# A nanobody against a DUF6673 family protein

The starting design is a nanobody (VHH) modelled against a largely helical patch on a DUF6673 family protein from Faecalitalea cylindroides, using its three CDR loops and part of its framework. Every structure and outcome here is a computational prediction, with nothing measured.

Target, possibly a single domain: MKTKINGKNISFNMYDMKDAKKYEDALKVLSEEEQAIQSSVAKMEDEEISMFVFLEKQINMIKKFFISTTGVDVIGDCTDLLAAREMYDQLLKAIKSDQKKIAPFSTKRIH

Starting nanobody: QVQLQESGGGLVQPGGSLRLSCAASGTGASVNNVGWYRQAPGKERELVASIFLLGAIKYAESVEGRFTISRDNVKNTLYLQMNSLKPEDTAMYYCRDYTSNSWGQGTQVTVSS

The two are predicted to dock like this:
Amino acid sequence: MKTKINGKNISFNMYDMKDAKKYEDALKVLSEEEQAIQSSVAKMEDEEISMFVFLEKQINMIKKFFISTTGVDVIGDCTDLLAAREMYDQLLKAIKSDQKKIAPFSTKRIH
Amino acid sequence: QVQLQESGGGLVQPGGSLRLSCAASGTGASVNNVGWYRQAPGKERELVASIFLLGAIKYAESVEGRFTISRDNVKNTLYLQMNSLKPEDTAMYYCRDYTSNSWGQGTQVTVSS
């Protein structure tokens, strides 16, 4: 798959074992980091993290995910969490589109 | 300012089901980093379930397998499907937006034979 996200050219091949492993490992790390961030704010008595720190940690989590999967810091100097999330969604959508390209046509008689 | 409004509480028999909703509105409202909490009489407010920015979900151990959190980002609405309800689930249920640290007013769930 080749695409452009936030003006950065990205290539990723889900059918290459090296890229597939990077993606799987990166998803695990992402899940662990998201849980750690949420645990720091979920406790009623422990609300020491400011809104700024909360947003910063989540943007950095997404930045690390892009670097780990693609080798490219797609986030760059982005400070908008929802924009960073949209870039993340674009990457996942592009990866899923590649998976559909190999769906067998043997279950359908259309060519 | 983010405003949160819960609904869907009520009286139900043990083993029954309820579906809670939490509508988020106002400037900057989203259901990207949100959770459900509950508070029974004489107890502290506790986490029930949360759903994170990228879709990761966490449940309290006491509700896992019985409750399902979900959301609709288009409607800015958070849901809690509660199945196999027990008397111990009786509480006021609150939604929380972690980004703004906003709380709803709560909806009462009463599980009683």
């Amino acid at each position: 798959m080749k695409t452009k996200i936030n003006g950065k050219n990205i290539s990723f091949n889900m059918y290459d074992m090296k890229d597939a492993k990077k993606y799987e490992d990166a998803l695990k790390v992402l899940s662990e980091e998201e849980q750690a961030i949420q645990s720091s704010v979920a406790k009623m008595e422990d609300e020491e993290i400011s809104m700024f720190v909360f947003l910063e940690k989540q943007i950095n989590m997404i930045k690390k995910f892009f670097i780990s999967t693609t080798g490219v810091d797609v986030i760059g100097d982005c400070t908008d969490l929802l924009a960073a999330r949209e870039m993340y969604d674009q990457l996942l959508k592009a990866i899923k589109s590649d998976q559909k390209k190999i769906a067998p046509f043997s279950t359908k008689r259309i060519h | 300012q983010v405003q949160l409004q819960e609904s869907g509480g009520g009286l139900v028999q043990p083993g029954g089901s309820l579906r809670l909703s939490c509508a988020a509105s106002g400037t900057g409202a989203s259901v990207n980093n949100v959770g459900w909490y509950r508070q029974a009489p004489g107890k502290e407010r506790e986490l029930v379930a949360s759903i994170f920015l990228l879709g990761a979900i966490k449940y309290a151990e006491s509700v896992e397998g019985r409750f399902t959190i979900s959301r609709d980002n288009v409607k800015n609405t958070l849901y809690l499907q509660m199945n196999s309800l027990k008397p111990e689930d009786t509480a006021m249920y609150y939604c929380r937006d972690y980004t703004s640290n906003s709380w709803g007013q709560g909806t009462q769930v009463t599980v009683s034979s």

Numbering runs sequentially along each chain rather than by an antibody scheme, and all mutations are in the binder. In CDR2, F52, L53 and L54 lie around the target's E34, with L54 reaching target L30, M61, I62 and Y88. In CDR3, R96 and Y98 meet target V41, while framework R45 and W103 rest on target M44. This design is the current lead until a mutant outranks it.

## R96->Q

What happens when this CDR3 arginine becomes glutamine? The mutant ranks far lower. R96 hydrogen-bonds to the backbone of target V41, whereas the mutant has no reliable placement. Glutamine is shorter and uncharged, and may be unable to make that link.

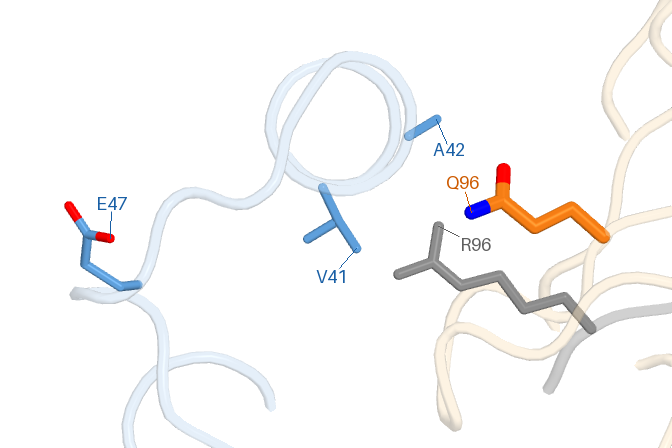
R96->Q near target V41, A42 and E47, with the old side chain gray, the new one orange and target residues blue. Only one of the repeated predictions is pictured each time, with dashes for its possible hydrogen bonds; a bond that most other predictions lack is treated as absent in the text.

## Y98->F

How does CDR3 respond to losing a hydroxyl? Predicted affinity is higher, and this mutant becomes the current lead. Y98 lies against target V41 and A42; F98 lies against target V41 and F54, nonpolar neighbours that plausibly favor a plain ring. The binder's L53 also gains a backbone hydrogen bond to target R85, while binder N32, R45 and L54 lose contacts with target R85, M44 and I62, respectively.

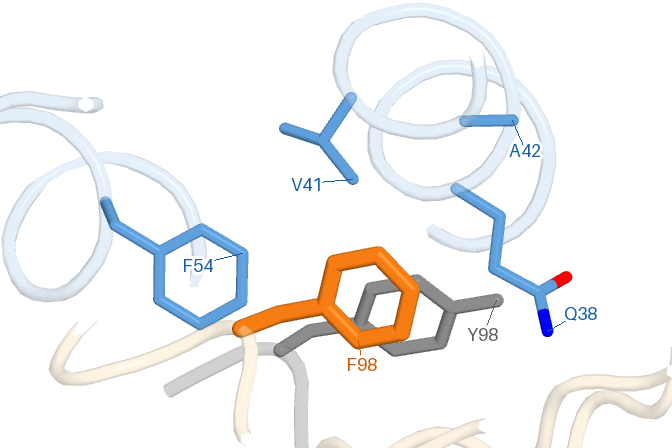
Y98->F among target Q38, V41, A42 and F54.

## N32->D/L54->D

What do aspartates in CDR1 and CDR2 do? The modelled interface deteriorates sharply, leaving no dependable pose. N32 only grazes target L82 and R85, but L54 nestles among target L30, E34, M61, R85 and Y88. Burying a charge there is a likely cost, though this pair cannot separate the two mutations.

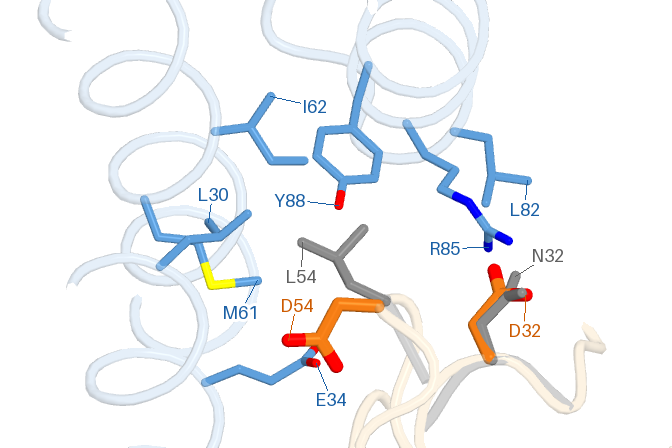
N32->D/L54->D laid onto the earlier pose, near target L30, E34, M61, L82, R85 and Y88.

## T99->Y

How does a large ring fare at this CDR3 position? It comes out behind in the prediction. T99 skims target M51, F54 and L55. Y99 presses on the last two, but the binder's F98 loses its contact with target F54, so the new packing may come at a neighbour's expense.

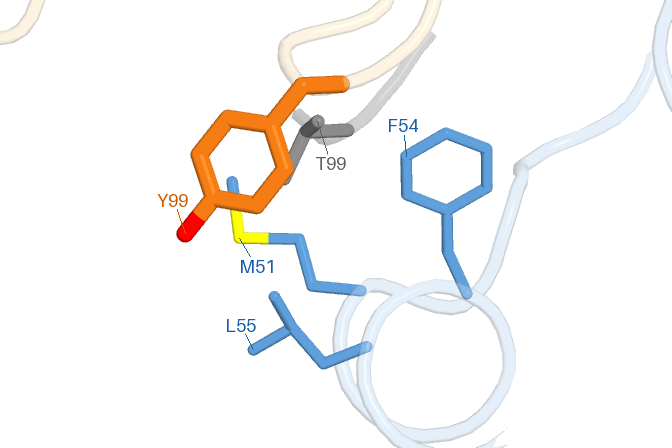
T99->Y beside target M51, F54 and L55.

## R96->Q with F98 present

What does glutamine do in the current lead? It is predicted to diminish binding, though less severely than before. Here R96 hydrogen-bonds to the backbone of target V41 and M44, while Q96 keeps no consistent contact. Arginine's reach again seems useful.

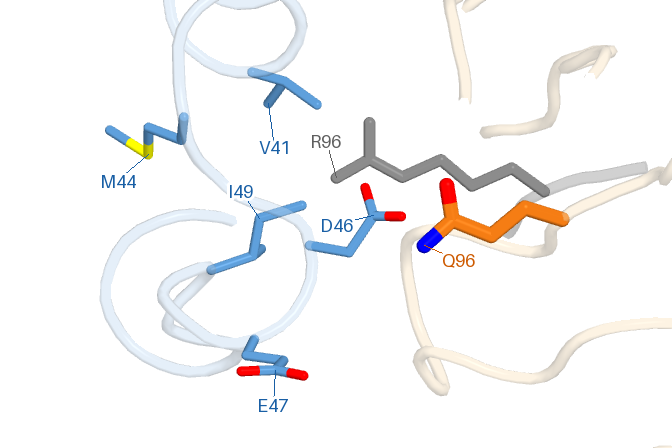
R96->Q near target V41, M44, D46 and E47.

## T99->K

And if position 99 takes a lysine? The mutant ranks lower. K99 leans on target M51 and F54, which threonine only brushes, and binder Y37, S50 and W103 gain contacts. However, the hydrogen bond from binder N33 to target Q58 disappears. As with tyrosine, extra bulk may disturb the surrounding fit.

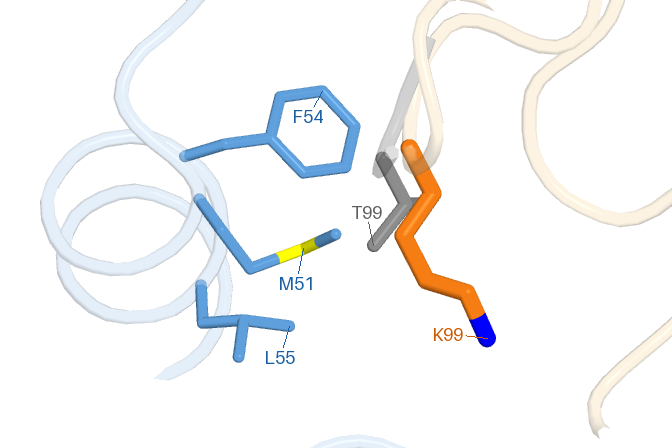
T99->K beside target M51, F54 and L55.

## F98->R

What follows from putting arginine at 98? Predicted affinity is much lower, and the model cannot place the binder with confidence. F98 covers target V41 and F54, which offer a positive charge no obvious partner.

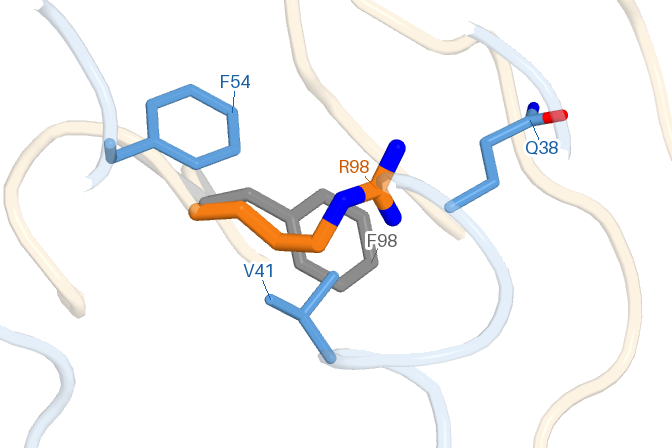
F98->R laid onto the earlier pose, by target Q38, V41 and F54.

## L53->K

How does lysine fare at this CDR2 position? It comes out far behind in the prediction, with no settled pose. L53 sits against target Q58, L81 and R85, and its backbone hydrogen-bonds to target E34 and R85. Lysine would bring a like charge close to that arginine, a plausible source of trouble.

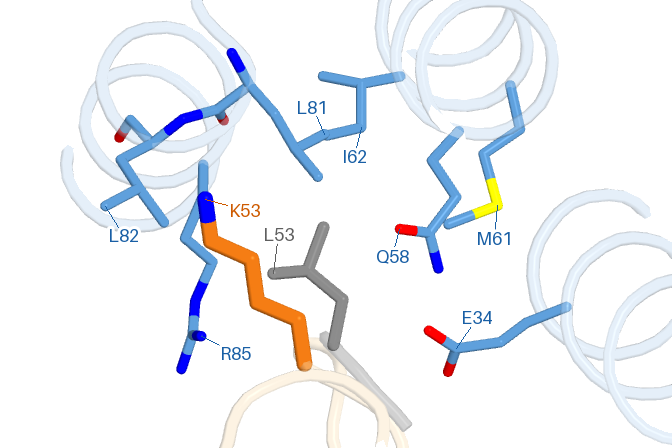
L53->K laid onto the earlier pose, among target E34, Q58, L81 and R85.

## N101->Y

What does a tyrosine late in CDR3 change? The prediction is about level, and the current lead stays. N101 hardly meets target E47 and I49. Y101 adds a hydrogen bond to the backbone of target I49, but binder F98 slips off target F54, perhaps cancelling the gain.

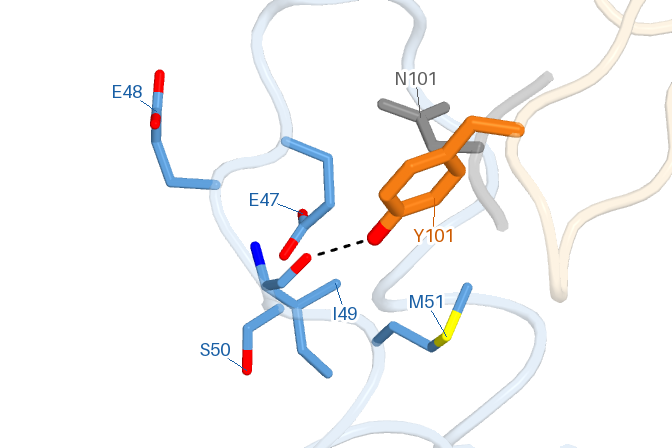
N101->Y near target E47, I49, S50 and M51.

## L54->E

What about glutamate alone at 54? The mutant ranks far lower and lacks a trustworthy pose. Leucine's contacts with target L30, M61 and Y88 suit a hydrocarbon, and an acid would also face target E34. This suggests that L54->D could have been enough to undo the earlier pair.

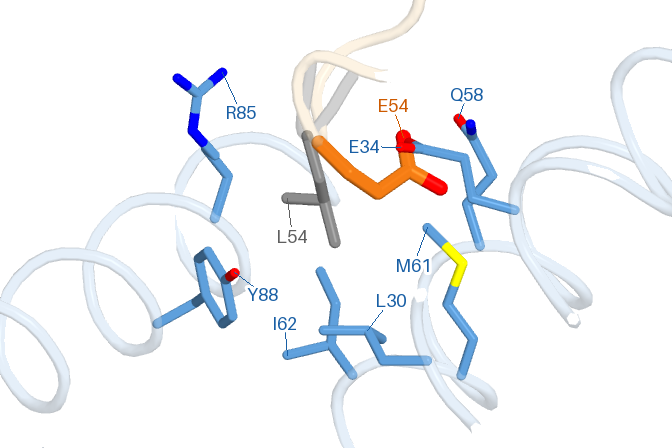
L54->E laid onto the earlier pose, among target L30, E34, M61, R85 and Y88.

## F52->Y

What does adding a hydroxyl in CDR2 do? It is predicted to diminish binding greatly, and the placement becomes uncertain. F52 is surrounded by target E34, I37, Q38, V41 and F54. So enclosed a site may have neither room nor a partner for the hydroxyl.

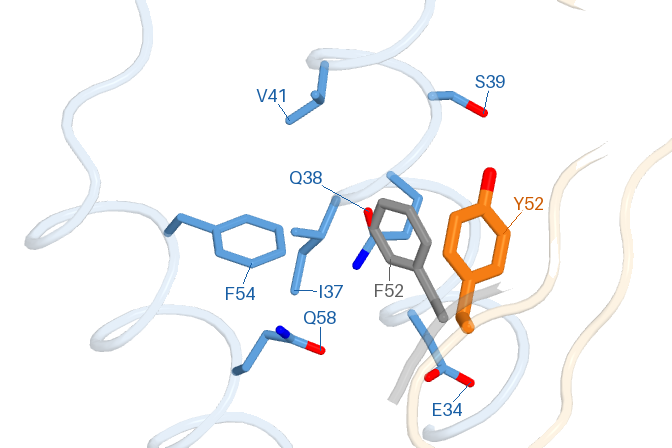
F52->Y among target E34, I37, Q38, V41 and F54.

## L54->P

How does proline do at 54? The modelled interface deteriorates badly, with no convincing pose. Besides packing its side chain, L54 hydrogen-bonds to target E34 through its backbone. Proline is nonpolar, but it is shorter, lacks a backbone NH and constrains the loop, so it probably compromises both roles.

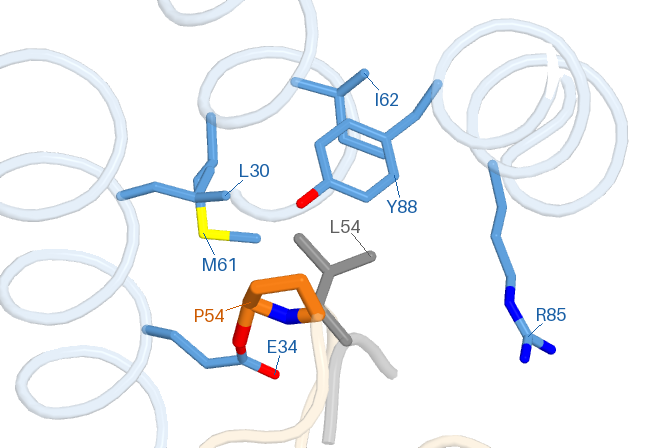
L54->P among target L30, E34, M61 and Y88.

## F98->S

And a small polar residue at 98? Predicted affinity is far lower, and no clear pose emerges. Serine would leave target V41 and F54 largely uncovered. Taken with the arginine mutant, this points to a need for nonpolar bulk.

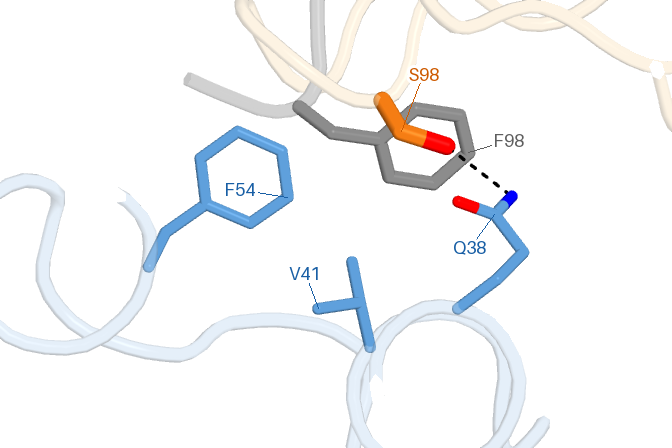
F98->S by target Q38, V41 and F54.

## F52->N/L53->I

What happens when two CDR2 neighbours change together? The mutant comes out far behind in the prediction and cannot be placed reliably. Asparagine removes the ring that meets target I37, V41 and F54. Isoleucine branches next to a backbone that bonds to target E34 and R85, and might strain it. Either mutation could be responsible.

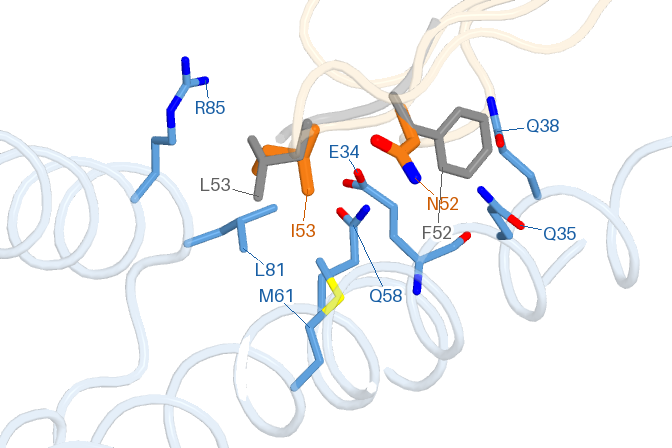
F52->N/L53->I laid onto the earlier pose, near target E34, Q38, Q58, L81 and R85.

## I57->G

What is the effect of glycine at 57? The mutant ranks far lower, with no secure pose. I57 only grazes target Q38, so contacts do not explain the drop. Glycine may loosen CDR2 or remove support within the nanobody.

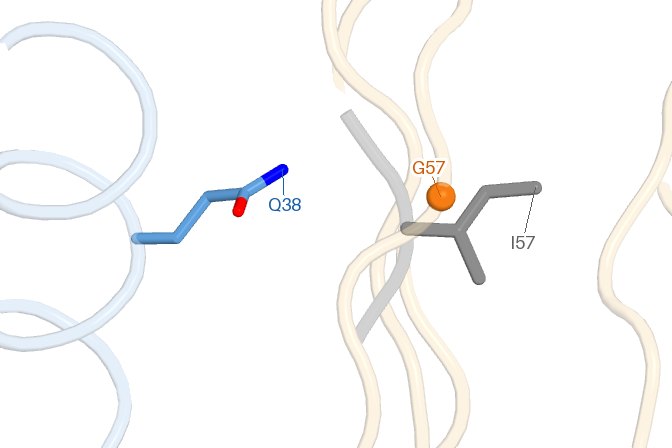
I57->G near target Q38.

## K58->Q

How does a neutral amide compare with this CDR2 lysine? The modelled interface improves, making this mutant, which retains F98, the current lead. In the previous lead, K58 simply rests on target Q38. The binder's Q58 keeps that contact and hydrogen-bonds to target S39 and the backbone of target Q35. An amide can both donate and accept, which likely suits this polar stretch of helix.

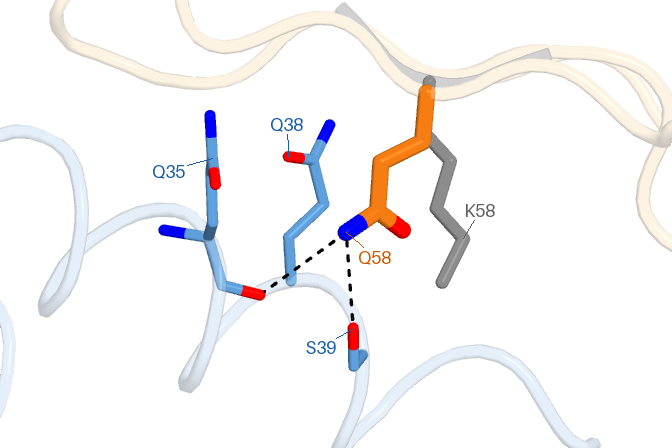
K58->Q beside target Q35, Q38 and S39.

## T99->Y with binder Q58 present

What does tyrosine at 99 do in this setting? Predicted affinity is lower. Y99 packs against target M51, F54 and L55, all of which threonine touches only lightly. No contact is lost elsewhere this time, so displacing binder F98 cannot be the whole explanation, and the contacts leave the cause open.

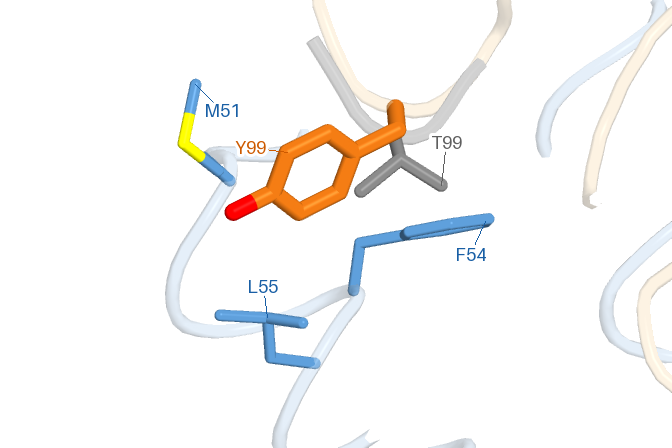
T99->Y beside target M51, F54 and L55.

## A56->S/N101->R

What comes of changing CDR2 and CDR3 at once? The pair is predicted to boost binding, and both mutations pass into the current lead. S56 keeps alanine's packing on target E34 and its backbone bonds to target E34 and Q38, and adds a side-chain hydrogen bond to that glutamate. Where N101 has no lasting contact, R101 bonds to the backbone of target I49 and rests on target S50. Binder R96 meanwhile loses its bond to target V41. Neither mutation is tested alone, so the credit cannot be divided.

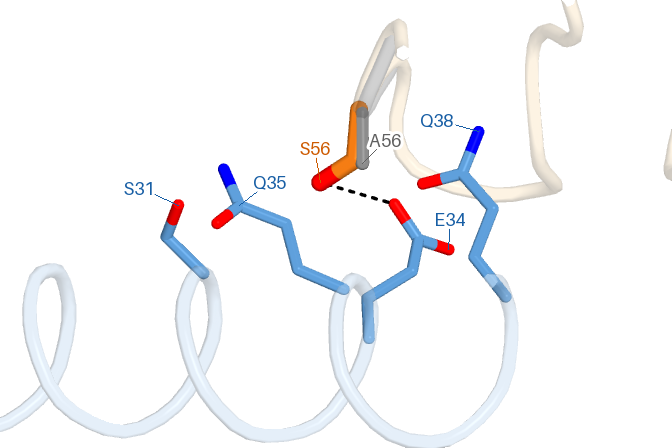
A56->S near target S31, E34, Q35 and Q38.

## F98->Y

What happens if the original tyrosine returns? The mutant ranks far lower. Y98 touches target V41, A42 and F54, whereas F98 now touches only V41. Yet binder F52 loses its packing on target I37 and F54, and binder S50 loses a backbone bond to target Q38. Accommodating the hydroxyl may unseat CDR2, consistent with the earlier preference for phenylalanine.

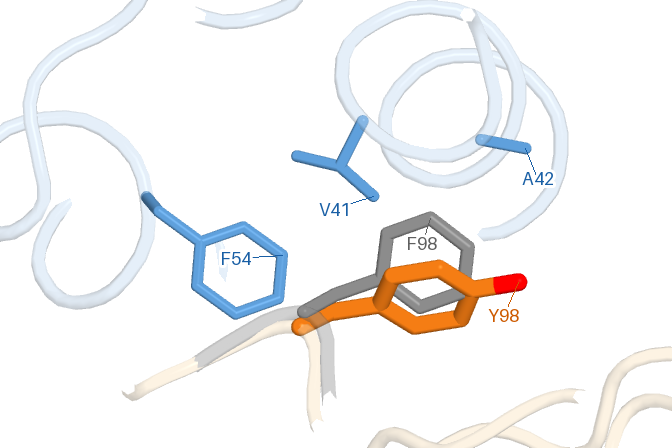
F98->Y by target V41, A42 and F54.

## The final design and what the target wants

The best design overall carries A56->S/K58->Q/Y98->F/N101->R. It ranks far higher than the start, and its interface is predicted with confidence.

Final nanobody: QVQLQESGGGLVQPGGSLRLSCAASGTGASVNNVGWYRQAPGKERELVASIFLLGSIQYAESVEGRFTISRDNVKNTLYLQMNSLKPEDTAMYYCRDFTSRSWGQGTQVTVSS

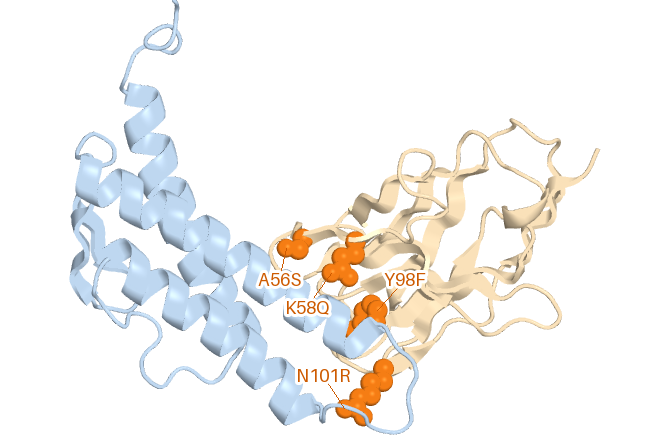
The final complex, with the target pale blue, the binder pale orange and side chains that differ from the start as orange spheres.

The predictions favor a nonpolar core centred on CDR2. Binder F52 and F98 supply hydroxyl-free rings near target V41, L53 lies against target L81 and R85, and L54 meets target L30, M61 and Y88. The backbone of binder residues 53 to 56 hydrogen-bonds to target E34. Outside the CDRs, binder Y37, R45 and W103 cover target M44, though these positions are untested.

Around that core, the predictions favor hydrogen-bonding side chains: glutamine at binder position 58 for target Q35 and S39, and, as a pair, serine at 56 for target E34 and arginine at 101 for target I49. They also prefer keeping binder I57 and R96, although neither makes a prominent contact in the final model.

They disfavor charge or added polarity in the core, proline at binder position 54, glycine at 57 and the larger residues tried at 99. Extra contacts alone do not make a design rank higher, as tyrosine at both 98 and 99 shows.